The starting design is a nanobody that lays its three CDR loops across large ribosomal subunit protein uL23 from Desulforapulum autotrophicum. Every pose and outcome here reflects how a structure prediction sees the interface, and none comes from an experiment.

The target sequence: MREYDIIRRPINTEKTNLQKETDNQITFEVARDANRVDIKNAIEKIFNTRVQAVKTMQVKGKVKQRGRIVGKRRNWKKAIVKLMPGQRIDFFEGV

The starting nanobody: EVQLVESGGGLVQPGRSLTLSCAASGFTSSGLGMGWYRQAPGKQRELVAAIVLDETKYIDSVRGRFTISRDNAKNSIYLQMNSLRPEDTALYYCARPRGGVTFRPADLYWGQGTQVTVSS

Modelled complex:
């Protein structure tokens, strides 16, 4: 699995922004089949940084009903990535 | 063969709007970031706006007037330019990191540019 296929998007909420400021933790949506080692390696390579720890969790997709048709959004995987002290992620390196 | 093709430039009056488009082809992945740069006559090429995943960056002179967006299904990015000013006149380039999210000029693929001229 290529590094660019593992990291899907950052998750920016009040909670995740506070975690970034206080705990040096950044939260991403990641590929559902990626493990913590895959995620750590992808983040370090993509962003040229060092990762202390990765925590993953599965987030259940929302159930949606329209008439007799019941649909469910796909479950997705969230990763909370803690960086080594003094490290940060720069989305716009070289700018 | 990888290509970035810009379109949508032209001559417009101050205060008007334009939408630039950049179509990417020949890439084996969607990549993580793309950006718009501009070069005015006699000046160095400068970043205007960039998008990496869901994160955007703008230079101060265009913040609030320009909006970068991305359509991954079409492998394209756009620049909506509102409230155009004469100082926005430049050749606008689409750019994409060769790898990662590194926006150093030597680490970018470049388009050929589309001219935007804002004049009365």
């Amino acid at each position: 699995m290529r590094e660019y296929d593992i990291i899907r998007r950052p998750i920016n909420t009040e909670k995740t922004n506070l975690q970034k400021e206080t705990d040096n933790q950044i939260t991403f949506e990641v590929a559902r089949d990626a493990n913590r080692v895959d995620i750590k390696n992808a983040i370090e390579k993509i962003f040229n940084t060092r990762v202390q720890a990765v925590k993953t969790m599965q987030v259940k997709g929302k159930v949606k009903q329209r008439g007799r048709i019941v649909g469910k959004r796909r479950n997705w995987k969230k990763a909370i990535v803690k960086l080594m002290p003094g490290q940060r992620i720069d989305f716009f390196e070289g700018v | 063969e990888v290509q970035l093709v810009e379109s949508g430039g032209g001559l417009v009056q101050p205060g008007r709007s334009l939408t630039l488009s950049c179509a990417a082809s020949g890439f084996t992945s969607s990549g993580l970031g793309m950006g718009w740069y501009r070069q005015a006559p006699g000046k160095q090429r400068e970043l205007v706006a960039a998008i990496v995943l869901d994160e955007t960056k703008y230079i101060d002179s265009v913040r609030g007037r320009f909006t970068i967006s991305r359509d991954n299904a079409k492998n394209s990015i756009y620049l909506q330019m509102n409230s155009l000013r004469p100082e926005d006149t430049a050749l606008y380039y689409c750019a994409r990191p060769r790898g990662g999210v590194t926006f150093r000029p030597a680490d970018l693929y470049w388009g050929q540019g589309t001219q935007v001229t804002v004049s009365s």

Numbering runs sequentially along each chain, not by an antibody scheme. Much of the interface surrounds the target's mostly hydrophobic tail, Phe91 to Val95. The binder's Ala50, Val52, Glu55 and Lys57, in CDR2, gather around target Phe92, and framework Leu47 meets target Val95. In CDR3, Phe103 rests on target Phe92 and Val95 and pairs its backbone with that of Glu93, while Arg104 forms a salt bridge to the same glutamate. Away from the tail, binder Leu53 covers target Arg9 and Pro10, and binder Leu32, Gly100 and Val101 engage the target's helical residues Tyr4, Ile46 and Phe47. All changes are made in the binder.

The first variant combines p.Gly100Ser, p.Thr102Leu and p.Phe103Gly in CDR3, and it ranks far worse than the start. Gly100 had offered a backbone hydrogen bond to target Tyr4, Thr102 had only grazed target Glu93, and Phe103 had covered the tail. No reliable pose emerges. Losing the ring is a plausible cause, but the three effects cannot be separated here.

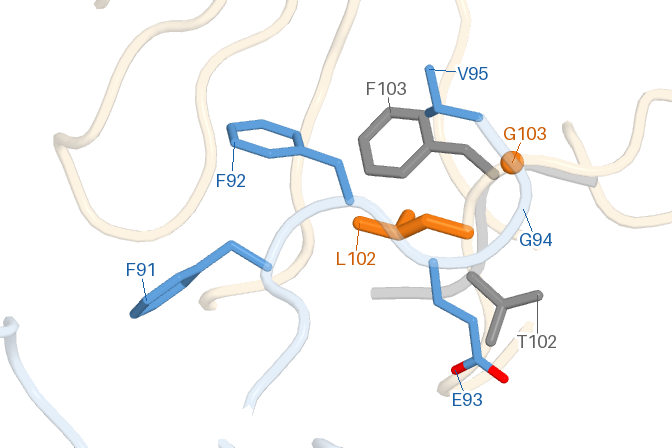
Changes p.Phe103Gly and p.Thr102Leu are overlaid on the earlier pose, with old side chains gray, new ones orange and target Phe91 to Val95 blue. Dashes in these pictures mark polar contacts in a single prediction; the text goes by what most predictions agree on, which may be fewer bonds.

With p.Ala50Gly, p.Gly99Pro and p.Arg104Gln, the design comes out behind in the prediction. The changes remove a methyl group from target Phe92, stiffen CDR3 near target Tyr4 and neutralize the partner of target Glu93. The new pose is too uncertain to show which matters, and the start remains the working design.

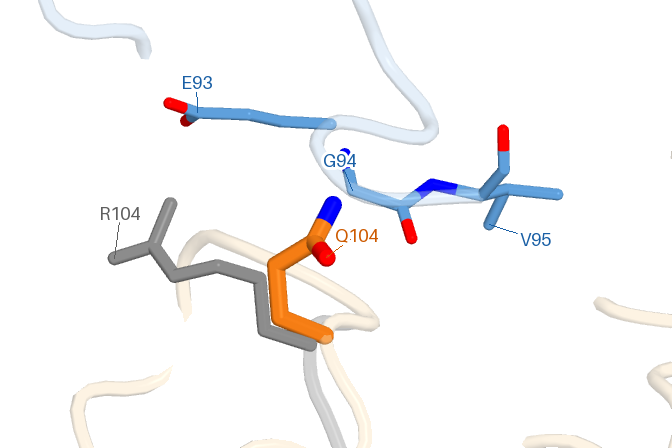
Change p.Arg104Gln is overlaid on the earlier pose near target Glu93, Gly94 and Val95.

The pair p.Leu53Phe and p.Val101Asn is favored by the calculation. In CDR2, Phe53 keeps the leucine's contacts with target Arg9 and Pro10 and also reaches Arg8 and Phe91, so the larger ring appears to bridge strand and tail. Asn101 still lies against target Phe47, but adds a hydrogen bond to the backbone of Asp90 and main-chain bonds with Ile46 and Glu93. Elsewhere, binder Leu32 gains target Phe47 and binder Glu55 leaves target Pro10. Either change could be responsible, and both enter the working design.

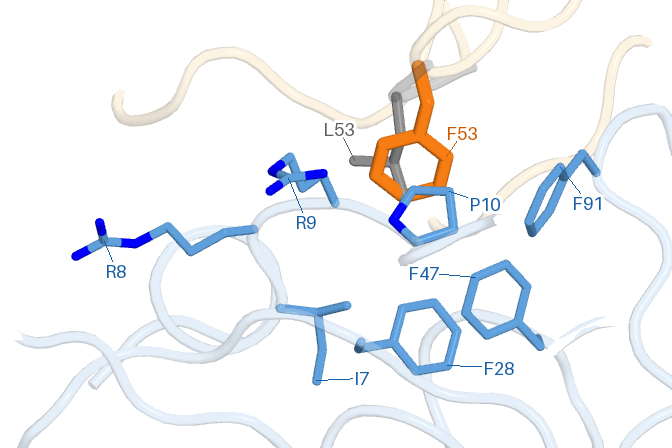
Change p.Leu53Phe is shown among target Ile7 to Pro10, Phe28, Phe47 and Phe91.

On this new background, p.Gly100Ser with p.Phe103Gly makes the modelled interaction much weaker. The changes again strike the residue bonded to target Tyr4 and the ring over Phe92 and Val95, and the binder cannot be placed with confidence. Leu102 is evidently not needed for such a loss.

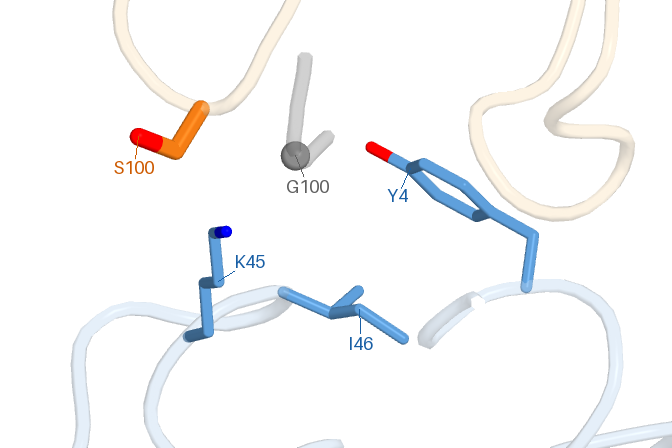
Change p.Gly100Ser is overlaid on the earlier pose beside target Tyr4, Lys45 and Ile46.

Pairing p.Gly100Ser with p.Thr102Leu ranks worse than the working design. Ser100 loses the bond to target Tyr4 and merely brushes Ile46. Leu102 settles against target Glu93, but neighboring Asn101 gives up target Phe47 and its bonds to Asp90 and Glu93. Because a pose survives with Ser100, the larger losses in the Gly103 variants probably owe much to the missing ring.

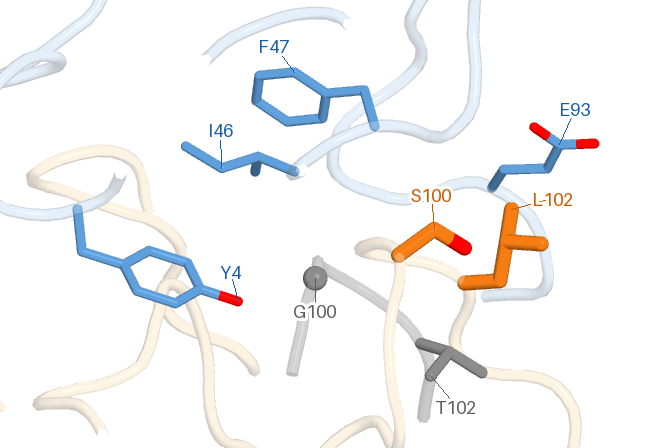
Changes p.Gly100Ser and p.Thr102Leu appear with target Tyr4, Ile46, Phe47 and Glu93.

The combination of p.Leu32Ile, p.Gly100Ser and p.Thr102Leu is disfavored by the calculation. In CDR1, Ile32 keeps target Tyr4 and Phe47 but not Ile46. Ser100 holds the bond to target Tyr4 and touches Lys45, Gly99 adds its own bond to that tyrosine, and Leu102 reaches target Phe47 and Phe91. Yet Asn101 loses the same interactions as before, which suggests that the new contacts do not repay a disturbed CDR3.

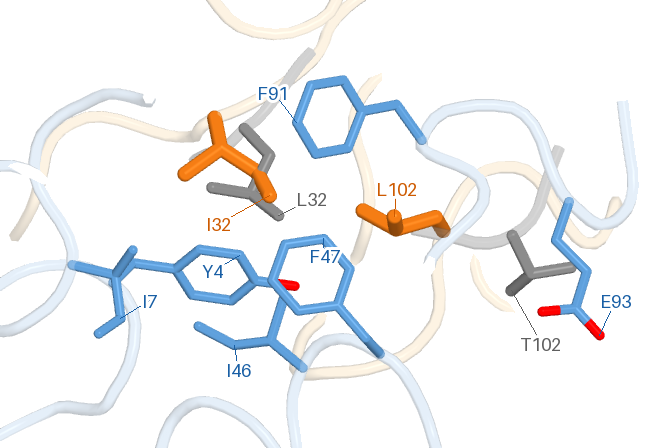
Changes p.Leu32Ile and p.Thr102Leu appear with target Tyr4, Ile7, Ile46, Phe47, Phe91 and Glu93.

A variant carrying p.Lys57Val and p.Phe103His falls far behind in the prediction. Both original side chains lie on target Phe92 and Val95, and no dependable pose forms without them. Valine has less reach than lysine, and histidine is smaller and more polar than phenylalanine, so both may cover the tail poorly.

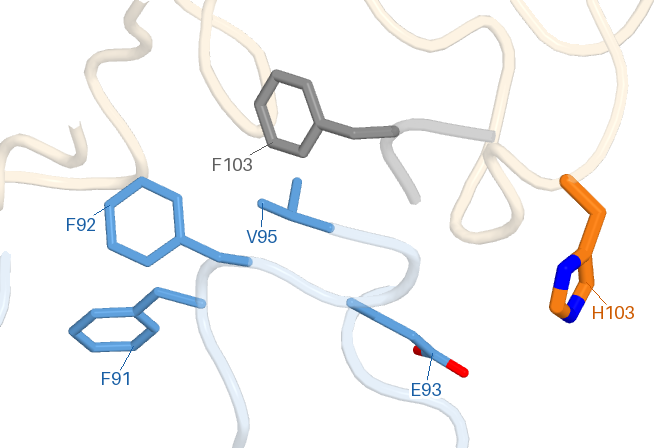
Change p.Phe103His is overlaid on the earlier pose against target Phe91, Phe92, Glu93 and Val95.

Together, p.Leu32Ile and p.Ala50Gly leave the ranking essentially unchanged. Ile32 drops target Ile46, Gly50 scarcely reaches target Phe92, and binder Glu55 also slips off that ring. These contacts seem dispensable, but the changes bring no advantage and are not kept.

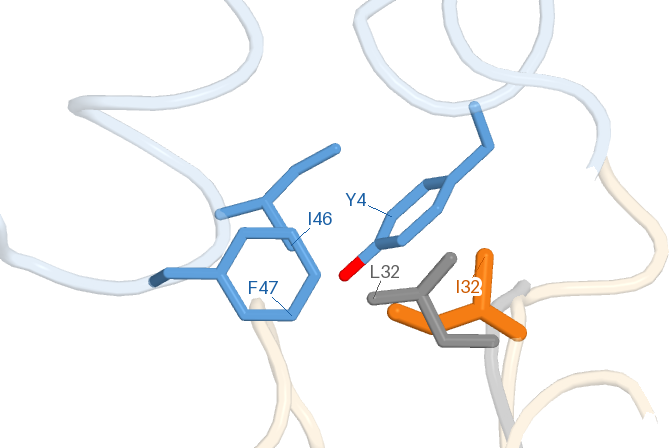
Change p.Leu32Ile is shown facing target Tyr4, Ile46 and Phe47.

With p.Ala50Phe and p.Phe103Ile, the modelled interaction gets far weaker. Both positions had touched target Phe92, and the variant has no trustworthy pose. A ring at position 50 may crowd a space fitted to alanine, or branched isoleucine may be a poor substitute for the flat face at 103.

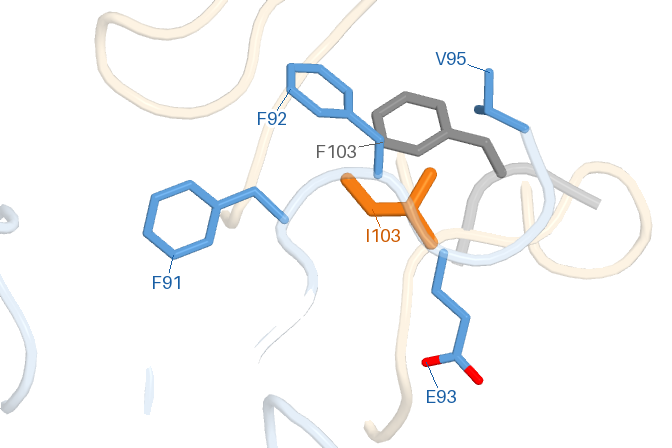
Change p.Phe103Ile is overlaid on the earlier pose against target Phe91, Phe92, Glu93 and Val95.

The calculation strongly disfavors p.Phe103Arg with p.Arg104Gly. In the working design Arg104 only skims target Glu93 and Gly94, so there is little direct contact to lose. Putting a charge where Phe103 met hydrophobic side chains seems the likelier problem, though there is no firm pose to check this against.

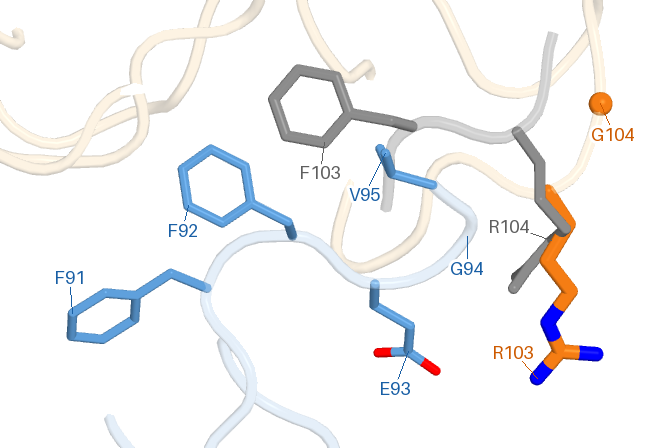
Changes p.Phe103Arg and p.Arg104Gly are overlaid on the earlier pose along target Phe91 to Val95.

Next, p.Glu55Leu with p.Phe103Ala ranks far worse. Glu55 had leaned on target Phe91 and Phe92, which leucine could do in principle, whereas alanine can replace little of the surface of Phe103. The prediction settles on no clear arrangement.

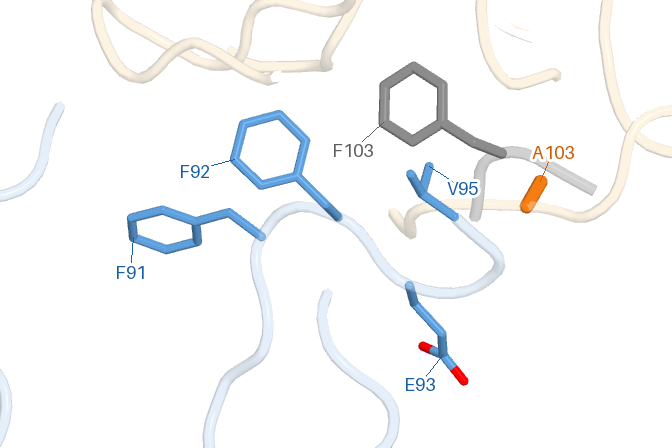
Change p.Phe103Ala is overlaid on the earlier pose against target Phe91, Phe92, Glu93 and Val95.

The changes p.Phe53Val, p.Phe103Leu and p.Arg104Ser put the design far behind in the prediction. Smaller aliphatic groups replace both the ring on the target's Arg8 to Pro10 strand and the ring on its tail, while serine replaces a lightly engaged arginine. The pose is uncertain, but the result hints that hydrophobic character alone is not enough.

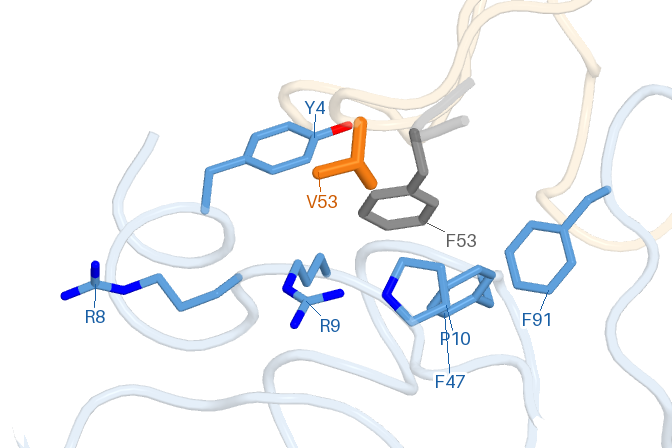
Change p.Phe53Val is shown with target Tyr4, Arg8 to Pro10, Phe47 and Phe91.

Under p.Leu32Ile, p.Gly99Thr and p.Arg104Pro, the modelled interaction weakens. Ile32 retains only target Tyr4, and Thr99 and Pro104 stay as marginal as the residues they replace. Binder Phe103 gains a main-chain bond with target Phe91, but Asn101 again loses target Phe47, Asp90 and Glu93. Restricting the backbone on either side may shift the middle of CDR3.

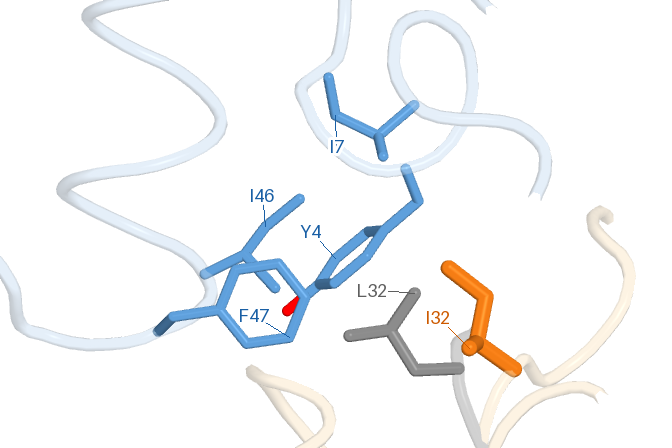
Change p.Leu32Ile is shown with target Tyr4, Ile7, Ile46 and Phe47.

The set p.Phe53Val, p.Lys57Tyr and p.Phe103Lys is heavily disfavored by the calculation. It shrinks the side chain on the target's strand and alters two that cover target Phe92 and Val95, leaving no credible pose. Burying a lysine at 103 could be costly, although its share of the loss is unknown.

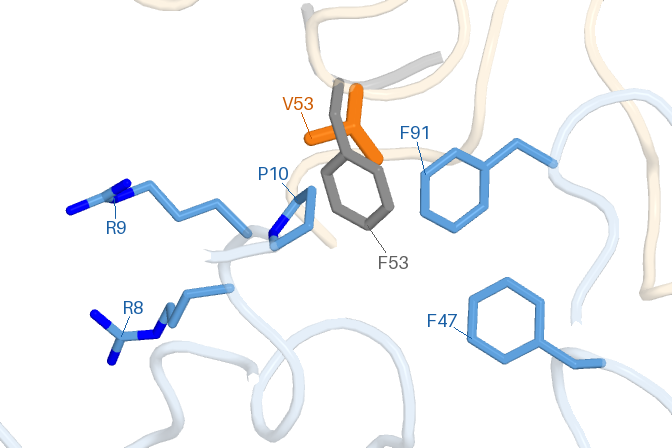
Change p.Phe53Val is overlaid on the earlier pose near target Arg8 to Pro10, Phe47 and Phe91.

Combining p.Phe53Leu with p.Phe103Gly ranks far worse. The first change restores the starting leucine, which did not reach target Arg8 or Phe91 but did support a defined pose. This variant has none, which again points toward the ring removed from target Phe92 and Val95.

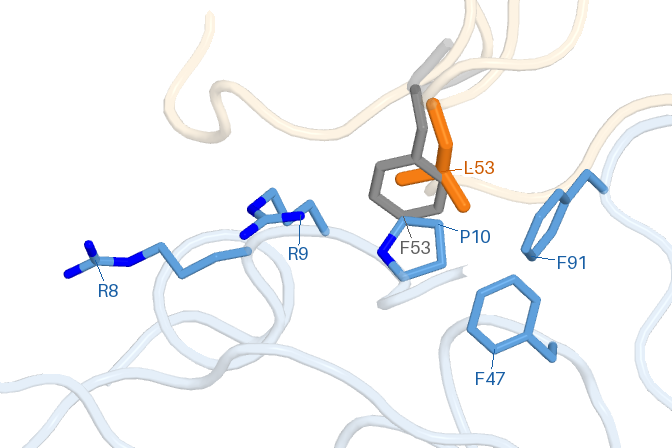
Change p.Phe53Leu is overlaid on the earlier pose near target Arg8 to Pro10, Phe47 and Phe91.

With p.Thr28Phe, p.Thr102Arg and p.Phe103Trp, the design comes out far ahead in the prediction. Trp103 preserves the contacts with target Phe92 and Val95 and the main-chain pairing with Glu93. It also forms a hydrogen bond to the backbone of target Phe91, as an indole NH can and a phenyl ring cannot. Arg102 lies against target Glu93, which threonine hardly reached, and the opposite charges may help, though no salt bridge is seen. In CDR1, binder Phe28 trades the threonine's hydrogen bond and contact with target Arg2 for a place on Tyr4. Binder Phe27 gains target Lys45 and Ile46, and binder Ser29 also meets Ile46, while Leu32 leaves the helical patch. No single change can take the credit, and all three are kept.

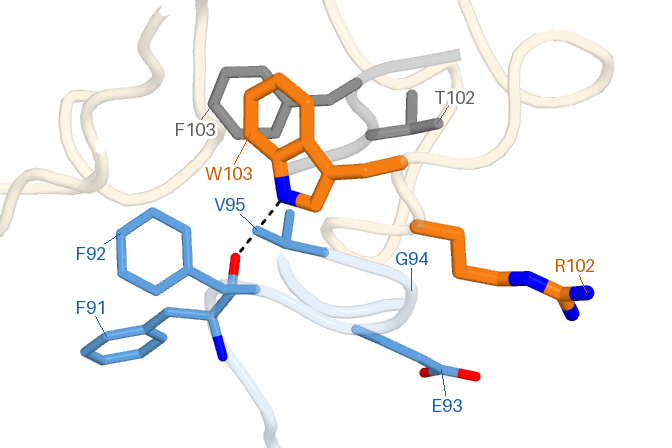
Changes p.Phe103Trp and p.Thr102Arg are shown along target Phe91 to Val95.

This is the best design overall. It carries p.Thr28Phe, p.Leu53Phe, p.Val101Asn, p.Thr102Arg and p.Phe103Trp, ranks far better than the start and has a confidently predicted interface.

Its sequence: EVQLVESGGGLVQPGRSLTLSCAASGFFSSGLGMGWYRQAPGKQRELVAAIVFDETKYIDSVRGRFTISRDNAKNSIYLQMNSLRPEDTALYYCARPRGGNRWRPADLYWGQGTQVTVSS

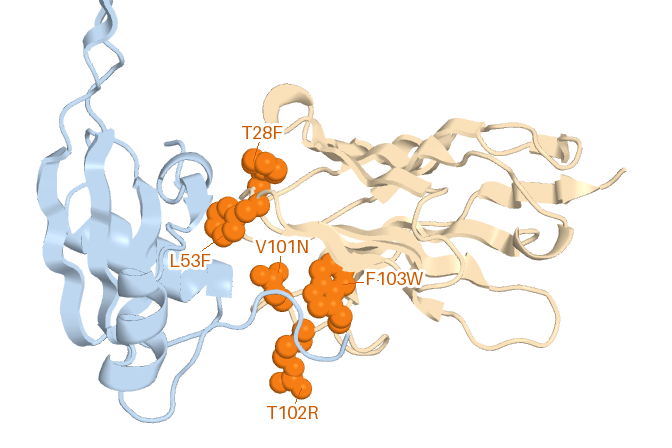
The whole final complex shows the target in pale blue, the binder in pale orange and the side chains that differ from the start as orange spheres.

Against this target, the predictions favor a binder that covers the hydrophobic tail while hydrogen bonding to its backbone. The clearest preference is for a large aromatic side chain at binder position 103, either phenylalanine or, in the best design, tryptophan. Leu47, Val52, Glu55 and Lys57 complete the cover around the tail. The favored combinations also place an aromatic ring at 53 between the target's strand and Phe91, asparagine at 101 with its backbone paired to target Glu93, arginine at 102 beside that glutamate, and aromatic residues at 27 and 28 on the helical patch around target Tyr4. Modest changes at binder positions 32 and 50 appear tolerable.

The predictions argue against small, aliphatic, charged or histidine side chains at 103, since every variant with one ranks far worse, though always in company with other changes. They also disfavor the combinations containing serine at 100 or proline at 99 or 104, and those that pull the backbone of Asn101 away from target Glu93, even when new contacts appear elsewhere.